Researcher: The target is the helix-turn-helix domain protein from *Salinibacter ruber*.
Target sequence: MITGPLVPGLLTFLPSPTETMNTDITESSGNVFRDLGFDGGEAESLRVRARLMAPLERFLRKQGITQAEAADGLDTTQARISALMNGKIQAFSIDALINMLDRAGLEVDVNVRPKNT
Starting nanobody, numbered straight along the chain: EVQLVESGGGLVQPGGSLRLSCAASGVTGSIQKMGWFRQAPGKGREFVATHEKGLNGGRTNYADSVKGRFTISRDNAGNSVYLQMNSLRAEDTAVYYCLFSVRRSPNTVERVDYWGQGTQVTVSS

Predicted starting complex, target first:
């Protein structure tokens, strides 16, 4: 979804814990991770991480740089960049993603509101 | 093998300016941070300014005591770092040290810090 059907190349979003995402994403208005059986707190964390990862991945693809160059600029390893580009959401904490976004020059805005009943 | 050479220190009157330079040679790997620290007599070494690498121009940080008076910069090759010090005050008197923090391998996040020998800055009338 967020990392899946986007330009250019790979538009895949594959959540865990089963390492399998149901490809029947039928326009759920909710959290796909909750639909896959993660509990509420974990599902929300995964949703937030996915939303942070998608723009970072798109930014890196636009740079036209190698994974080695991206690792150098984001102060991380090539293995971590590969995990990012392959949508390995559970490999990253929110803190790590915010730090990487900062080094990429991307600003994060956060909105919190009551849940719908 | 890695050599950091500071220059540009000296004696200057209050309100004056100095420009410090630090050139690195023999560095293998990626320089992730460059910076300046200082040590006044009888005190510990204190942070002055840093520049950290990033994909969108990087990031500078300054100690509150020098904001607006000091400017850190680097050359395009990334092997030299500079500190433009304006509006100098007596409390800026110290030995100034440059720092390069280097990641020596693309396979690790570990850093090696290299320090220069120091250059004396004295602000006195």
């Amino acid at each position: 979804m967020i990392t899946g059907p986007l330009v250019p190349g790979l538009l895949t979003f594959l959540p865990s814990p089963t390492e399998t995402m149901n490809t029947d994403i039928t326009e759920s208005s909710g959290n796909v991770f909750r639909d896959l059986g993660f509990d509420g707190g974990e599902a929300e964390s995964l949703r937030v991480r996915a939303r942070l990862m998608a723009p970072l991945e798109r930014f890196l693809r636009k740079q036209g740089i190698t994974q080695a160059e991206a690792a150098d600029g984001l102060d991380t390893t090539q293995a971590r960049i590969s995990a990012l580009m392959n949508g390995k959401i559970q490999a990253f904490s929110i803190d790590a993603l915010i730090n990487m976004l900062d080094r990429a020059g991307l600003e994060v805005d956060v909105n919190v509101r009551p849940k719908n009943t | 093998e890695v050599q950091l050479v500071e220059s540009g220190g000296g004696l200057v009157q209050p309100g004056g300016s100095l420009r410090l330079s630090c050139a690195a040679s023999g560095v293998t790997g990626s320089i992730q941070k460059m910076g300046w620290f200082r040590q006044a007599p009888g005190k510990g070494r204190e942070f002055v300014a840093t520049h950290e690498k990033g994909l969108n121009g990087g990031r500078t940080n300054y100690a509150d005591s020098v904001k607006g008076r000091f400017t850190i910069s680097r050359d395009n090759a990334g092997n030299s770092v500079y500190l433009q010090m304006n509006s100098l005050r007596a409390e800026d008197t110290a030995v100034y040290y440059c720092l390069f923090s280097v990641r020596r391998s693309p396979n690790t996040v570990e850093r090696v810090d290299y320090w220069g020998q120091g250059t004396q800055v004295t602000v006195s009338s």
Every structure and every verdict on binding here is computed, not measured.

Researcher: The template is always the best design so far, so it begins as the starting nanobody. Trial 1 makes two swaps in CDR3, R103F + R111F. How does it do?

Modeller: It is predicted to weaken binding, so the template stays. In the template, the binder's R103 pairs with the target's D72 and hydrogen-bonds to the backbone of A71 and T76, while R111 forms a salt bridge with D75. The variant has no reliable pose, so its own contacts can't be read. A likely reason is charge: phenylalanine cannot answer those two acids.

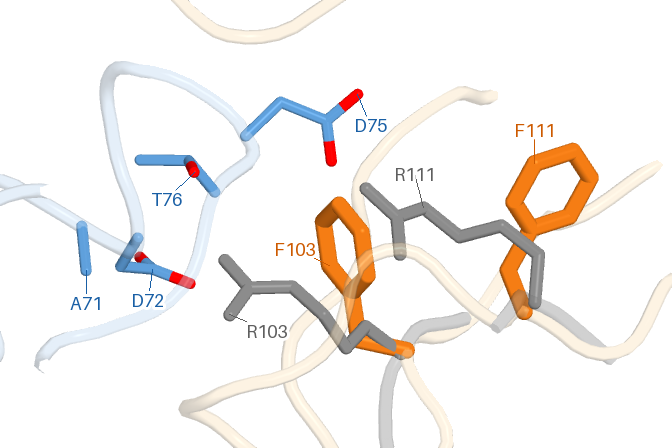
Close-up of R103F + R111F laid onto the earlier pose, with the old side chains gray, the new ones orange and the target's A71, D72, D75 and T76 blue. Throughout, dashed lines are the polar contacts of just the one model drawn; only those that persist from model to model count as bonds in the text.

Researcher: Trial 2 is N56E + R111Q, one swap in CDR2 and one in CDR3. What happens?

Modeller: This pair is expected to hurt, and the template is kept. N56 packs against the target's G105, and R111 again holds D75. The model doesn't settle on a pose for the variant. Glutamine is polar but uncharged, so losing the salt bridge to D75 may contribute; the share due to N56E is unknown.

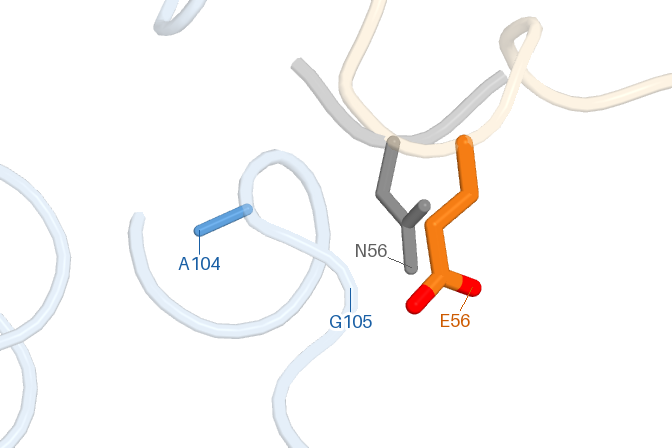
Close-up of N56E laid onto the earlier pose, with the target's A104 and G105.

Researcher: Trial 3 changes two neighbours in CDR2, G54R + L55Y. Does the template change?

Modeller: No, the pair is predicted to weaken binding. L55 sits among the target's F59, I65, G73 and L74, and its backbone bonds with the backbone of the target's R103. G54 only grazes G73 and that same arginine. The new contacts are too uncertain to describe. One plausible problem is that G54R brings a positive charge towards the target's own R103.

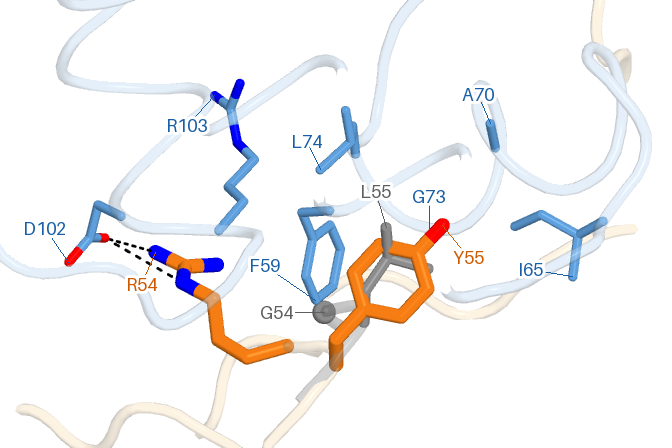
Close-up of G54R + L55Y, with the target's F59, I65, A70, G73, L74, D102 and R103.

Researcher: Trial 4 is K53W + R103M, in CDR2 and CDR3. And this one?

Modeller: Expected to hurt, so it isn't carried forward. K53 packs against the target's D72 and forms a salt bridge with it, while its backbone hydrogen-bonds to the target's R103. The binder's R103 also pairs with D72. Both replacements are uncharged, which probably leaves that acid poorly matched, though without a dependable pose this remains a guess.

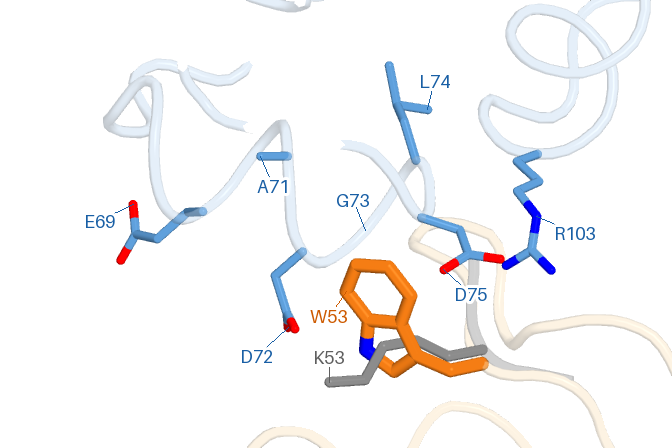
Close-up of K53W laid onto the earlier pose, with the target's E69, A71, D72, G73, L74, D75 and R103.

Researcher: Trial 5 stays in CDR3 with V109H + R111N. What is the verdict?

Modeller: Binding is predicted to weaken, and the template stands. V109 packs on the target's T76, and R111 pairs with D75. Asparagine has no charge to offer D75, which may explain part of the loss. The effect of histidine at 109 can't be separated out, and the variant's pose is not trustworthy.

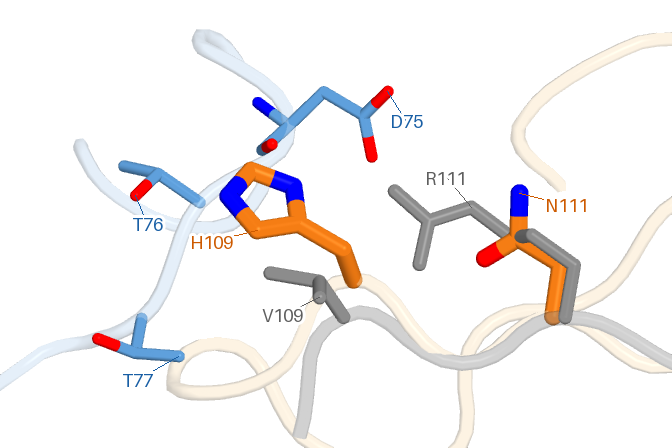
Close-up of V109H + R111N laid onto the earlier pose, with the target's D75, T76 and T77.

Researcher: Trial 6 moves to CDR1, with S30L + Q32L. Which way does it go?

Modeller: It is expected to hurt, leaving the template as it was. S30 hydrogen-bonds to the target's D72. Q32 bonds to both the side chain and the backbone of D72 and packs on D75. Leucine's side chain can't form hydrogen bonds, so this acidic patch probably loses its polar partners. The model offers no clear replacement contacts.

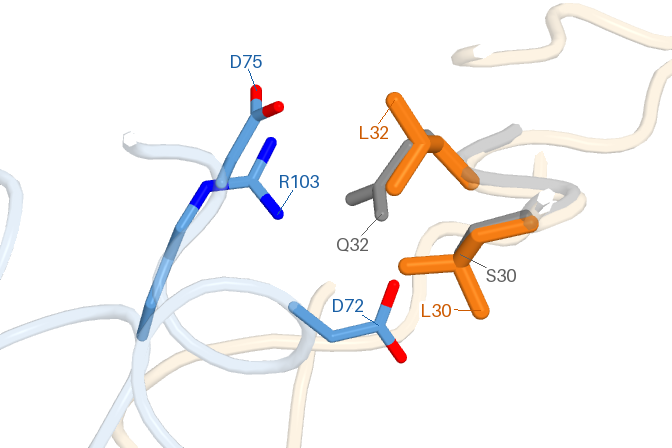
Close-up of S30L + Q32L laid onto the earlier pose, with the target's D72, D75 and R103.

Researcher: Trial 7 is P106T + V109D, both in CDR3. Is that taken up?

Modeller: Yes, it is predicted to strengthen binding and becomes the template. P106 only brushes the target's T77 and Q78. T106 packs on A71 and D72, and hydrogen-bonds to Q78 through both its backbone and its side chain. Threonine's hydroxyl, which proline lacks, probably helps. D109 gives up V109's packing on T76 and merely skims T77. The binder's R103 loses its salt bridge with D72 but gains a bond to the backbone of D75. The two swaps came together, so neither earns sole credit.

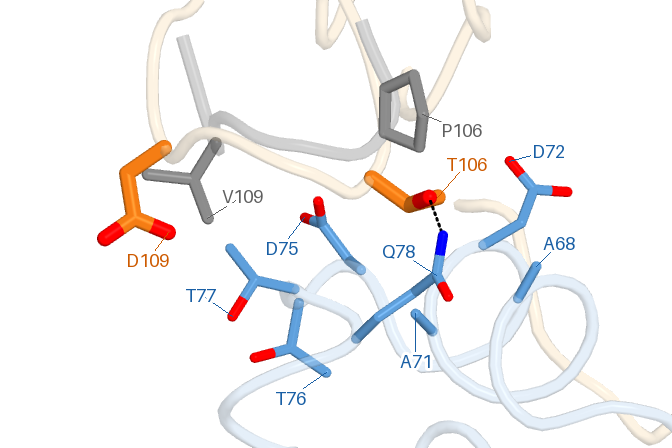
Close-up of P106T + V109D, with the target's A68, A71, D72, D75, T76, T77 and Q78.

Researcher: Trial 8 puts G54F + N56V into CDR2 of that new template. Does it hold up?

Modeller: It is predicted to strengthen binding, and both swaps are carried forward. F54 packs on the target's D102 and R103, where glycine had little contact. V56 packs on F59, A104 and G105, and its backbone bonds with that of the target's R103. Valine is nonpolar, which plausibly suits F59 and A104 better than asparagine does. E52 also gains a salt bridge with the target's R103, while K53 loses its packing on D72.

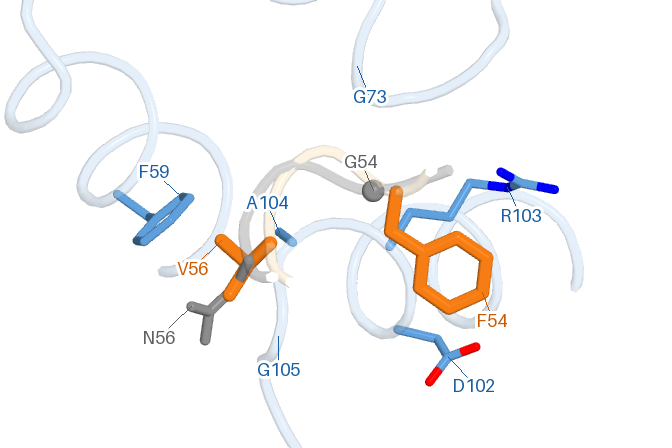
Close-up of G54F + N56V, with the target's F59, G73, D102, R103, A104 and G105.

Researcher: Trial 9 is S30F + E52R, in CDR1 and CDR2. How does it compare?

Modeller: It is expected to hurt badly, so the template remains. S30 hydrogen-bonds to the target's D72, and E52 forms a salt bridge with the target's R103. Arginine at 52 would set positive against positive, a likely cause of trouble. S30F may add to it, but no firm pose shows how.

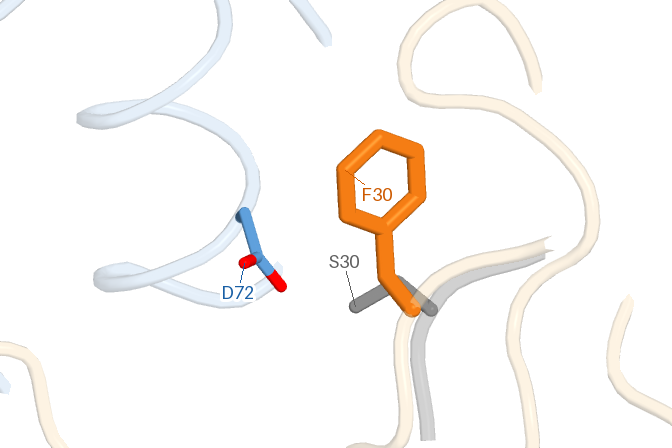
Close-up of S30F, with the target's D72.

Researcher: Trial 10 pairs K53R in CDR2 with T106L in CDR3. What changes?

Modeller: Almost nothing: binding is predicted to stay about the same, and the template is retained. R53 keeps both the salt bridge with the target's D72 and the backbone hydrogen bond to the target's R103, as expected when one positive side chain replaces another. L106 loses the side-chain bond to Q78, keeps the backbone one, and packs more widely, adding A68 and Q78 to A71 and D72.

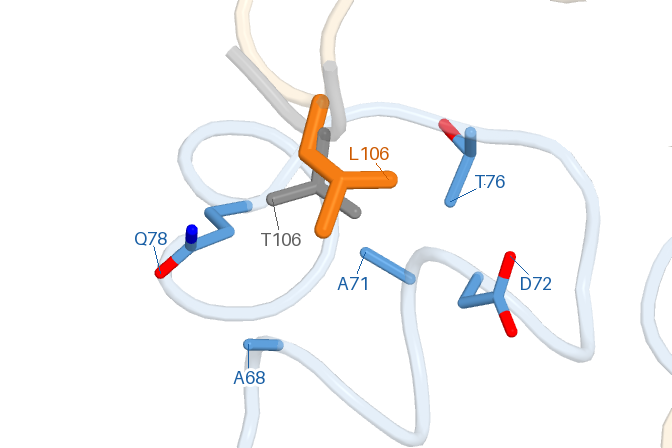
Close-up of T106L, with the target's A68, A71, D72, T76 and Q78.

Researcher: Trial 11 is R103Y + T108H, both in CDR3. Better or worse than the template?

Modeller: Much worse: it is predicted to weaken binding strongly and is dropped. The template's R103 has a salt bridge and a backbone hydrogen bond at the target's D75, and packs on D75 and T76. Y103 keeps a single hydrogen bond to D75. H108 does gain packing on D72 and T76 and a bond to T76's backbone, but T106 loses its backbone bond with Q78. The missing positive charge at 103 probably outweighs what histidine adds.

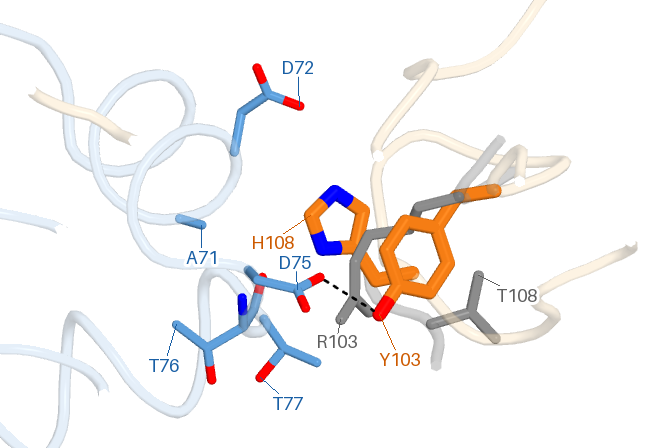
Close-up of R103Y + T108H, with the target's A71, D72, D75, T76 and T77.

Researcher: Trial 12 is F54V + R111K, in CDR2 and CDR3. Where does that land?

Modeller: It is expected to hurt by a large margin, and the template is unchanged. F54 packs on the target's D102 and R103, and R111 pairs with D75. Valine is smaller and probably covers less of that surface. Lysine keeps the positive charge, so charge alone doesn't explain the result, and the pose is too uncertain to say more.

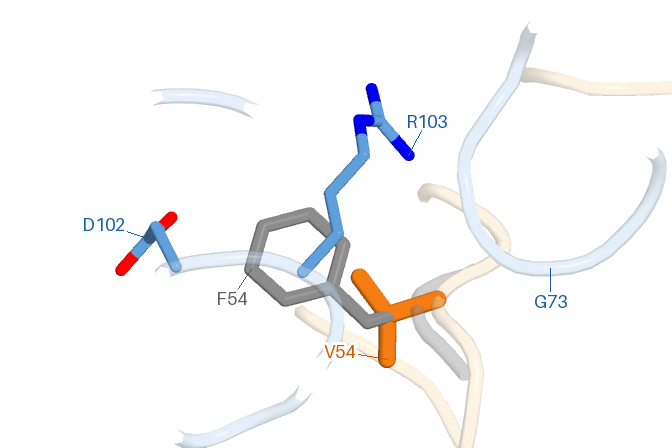
Close-up of F54V, with the target's G73, D102 and R103.

Researcher: Trial 13 joins Q32K in CDR1 with D109T in CDR3. What is predicted?

Modeller: Binding is predicted to strengthen greatly, and this becomes the template. K32 adds a salt bridge with the target's D72, packs on it and still bonds to its backbone. T109 packs on T76, where D109 had no real hold. The new opposite charge facing D72 is a plausible contributor, but the swaps aren't separated. There is a cost: K53 loses its salt bridge with D72 and its backbone bond to the target's R103.

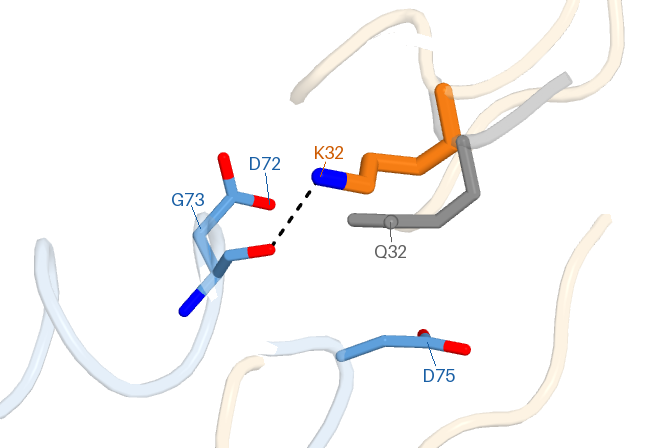
Close-up of Q32K, with the target's D72, G73 and D75.

Researcher: Trial 14 is V56Y + T109S, in CDR2 and CDR3. Does the template survive?

Modeller: It does, since this pair is expected to hurt severely. Y56 still packs on the target's F59 and gains packing and a hydrogen bond at Q63, but it loses A104, G105 and the backbone bond with the target's R103. S109 loses the packing on T76. Tyrosine is probably too large to sit as valine does, though serine may share the blame.

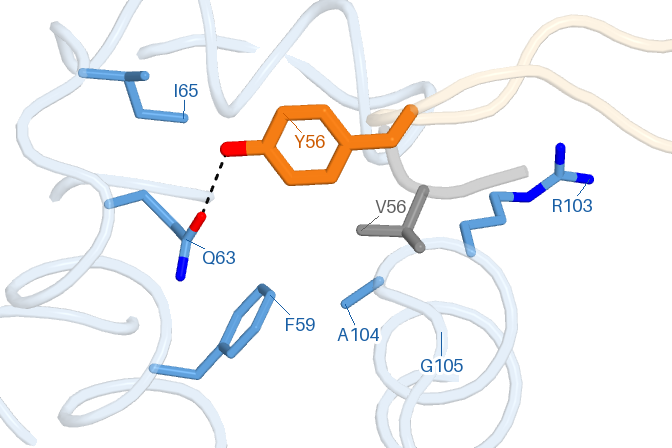
Close-up of V56Y, with the target's F59, Q63, I65, R103, A104 and G105.

Researcher: Trial 15 brings in two tryptophans, V56W + R111W. What comes of them?

Modeller: A large predicted weakening, so they are not kept. V56 packs on the target's F59, A104 and G105, and R111 holds D75. Tryptophan is far bulkier than valine and lacks arginine's charge, so either swap could do harm. No believable pose tells them apart.

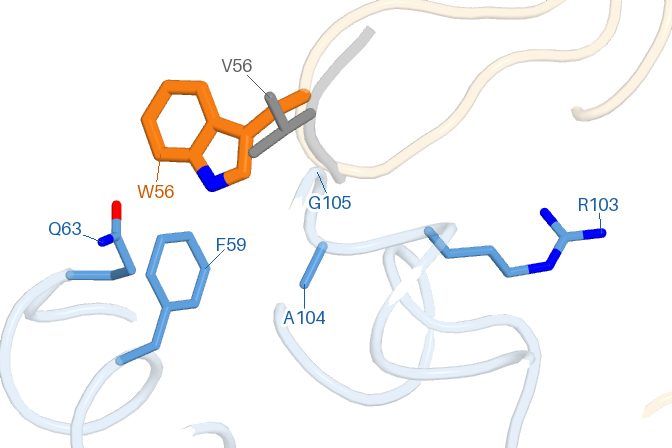
Close-up of V56W, with the target's F59, Q63, R103, A104 and G105.

Researcher: Trial 16 is V56F + N107D, in CDR2 and CDR3. How does it fare?

Modeller: It is predicted to weaken binding strongly, and the template holds. F56 packs on the target's F59 and Q63 but loses A104, G105 and the backbone bond with the target's R103. Residue 107 only skims T77 either way. K53 regains its salt bridge with D72, and F54 and L55 pick up packing, yet these gains don't compensate. Size at 56 again looks like the likely problem.

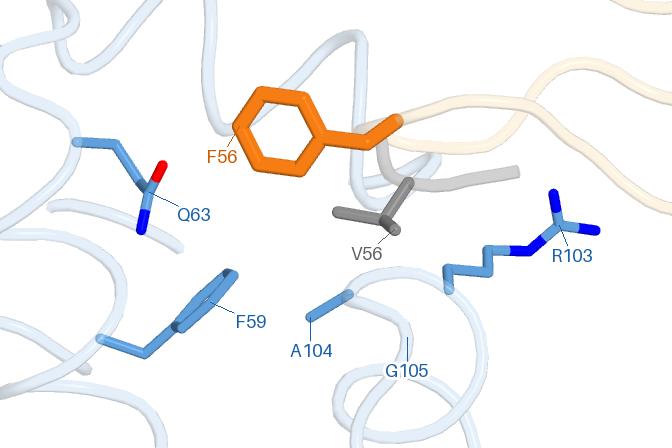
Close-up of V56F, with the target's F59, Q63, R103, A104 and G105.

Researcher: Trial 17 is R103F + T109V, both in CDR3. And the outcome?

Modeller: It is expected to hurt greatly, so the template is not replaced. The binder's R103 has a salt bridge with D75 and bonds to the backbone of A71 and T76; F103 only packs on D75. V109 keeps the packing on T76, so the lost charge at 103 is the likelier cause. The backbone bonds from L55 to G73 and from V56 to the target's R103 also disappear.

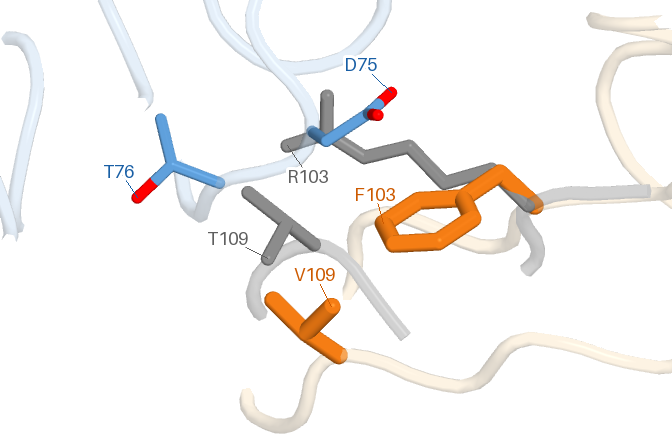
Close-up of R103F + T109V, the old binder laid onto the new pose, with the target's D75 and T76.

Researcher: Which design stands at the end?

Modeller: The one from trial 13. It differs from the start by Q32K, G54F, N56V, P106T and V109T, and is predicted to bind far more strongly.
Final nanobody: EVQLVESGGGLVQPGGSLRLSCAASGVTGSIKKMGWFRQAPGKGREFVATHEKFLVGGRTNYADSVKGRFTISRDNAGNSVYLQMNSLRAEDTAVYYCLFSVRRSTNTTERVDYWGQGTQVTVSS

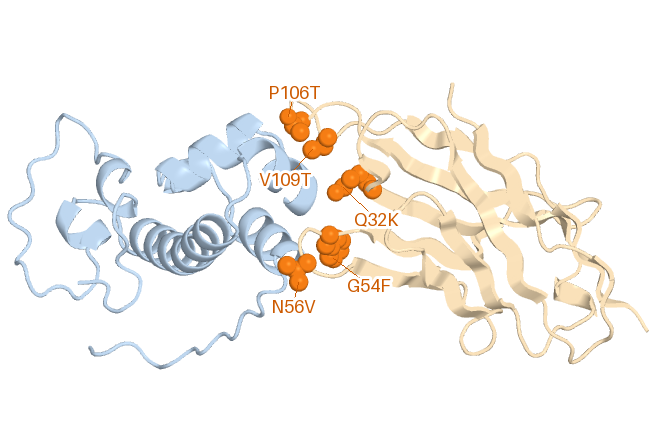
The whole final complex, target pale blue and binder pale orange, with the side chains that differ from the start as orange spheres.

Researcher: So what does this target want from a binder?

Modeller: The predictions favor positive charge facing the acids D72 and D75. Arginine at 103 is the best supported, since phenylalanine, methionine and tyrosine all do worse there. Arginine at 111 also looks worth keeping, though every swap there came with another. Lysine suits 32, and 53 accepts lysine or arginine. At 30, serine's small polar side chain is favored over leucine or phenylalanine, again only in paired trials. Near the target's R103, they favor an acid at 52 and advise against added positive charge.

The nonpolar contacts want a fitted size. Leucine at 55 fills the pocket around I65 and L74, and phenylalanine seems to suit 54. Valine suits 56, where tyrosine, tryptophan and phenylalanine all fare much worse. At 106, threonine or leucine serves, provided the backbone bond with Q78 survives. Threonine at 109 packs on T76, but its own share of the gain is unresolved.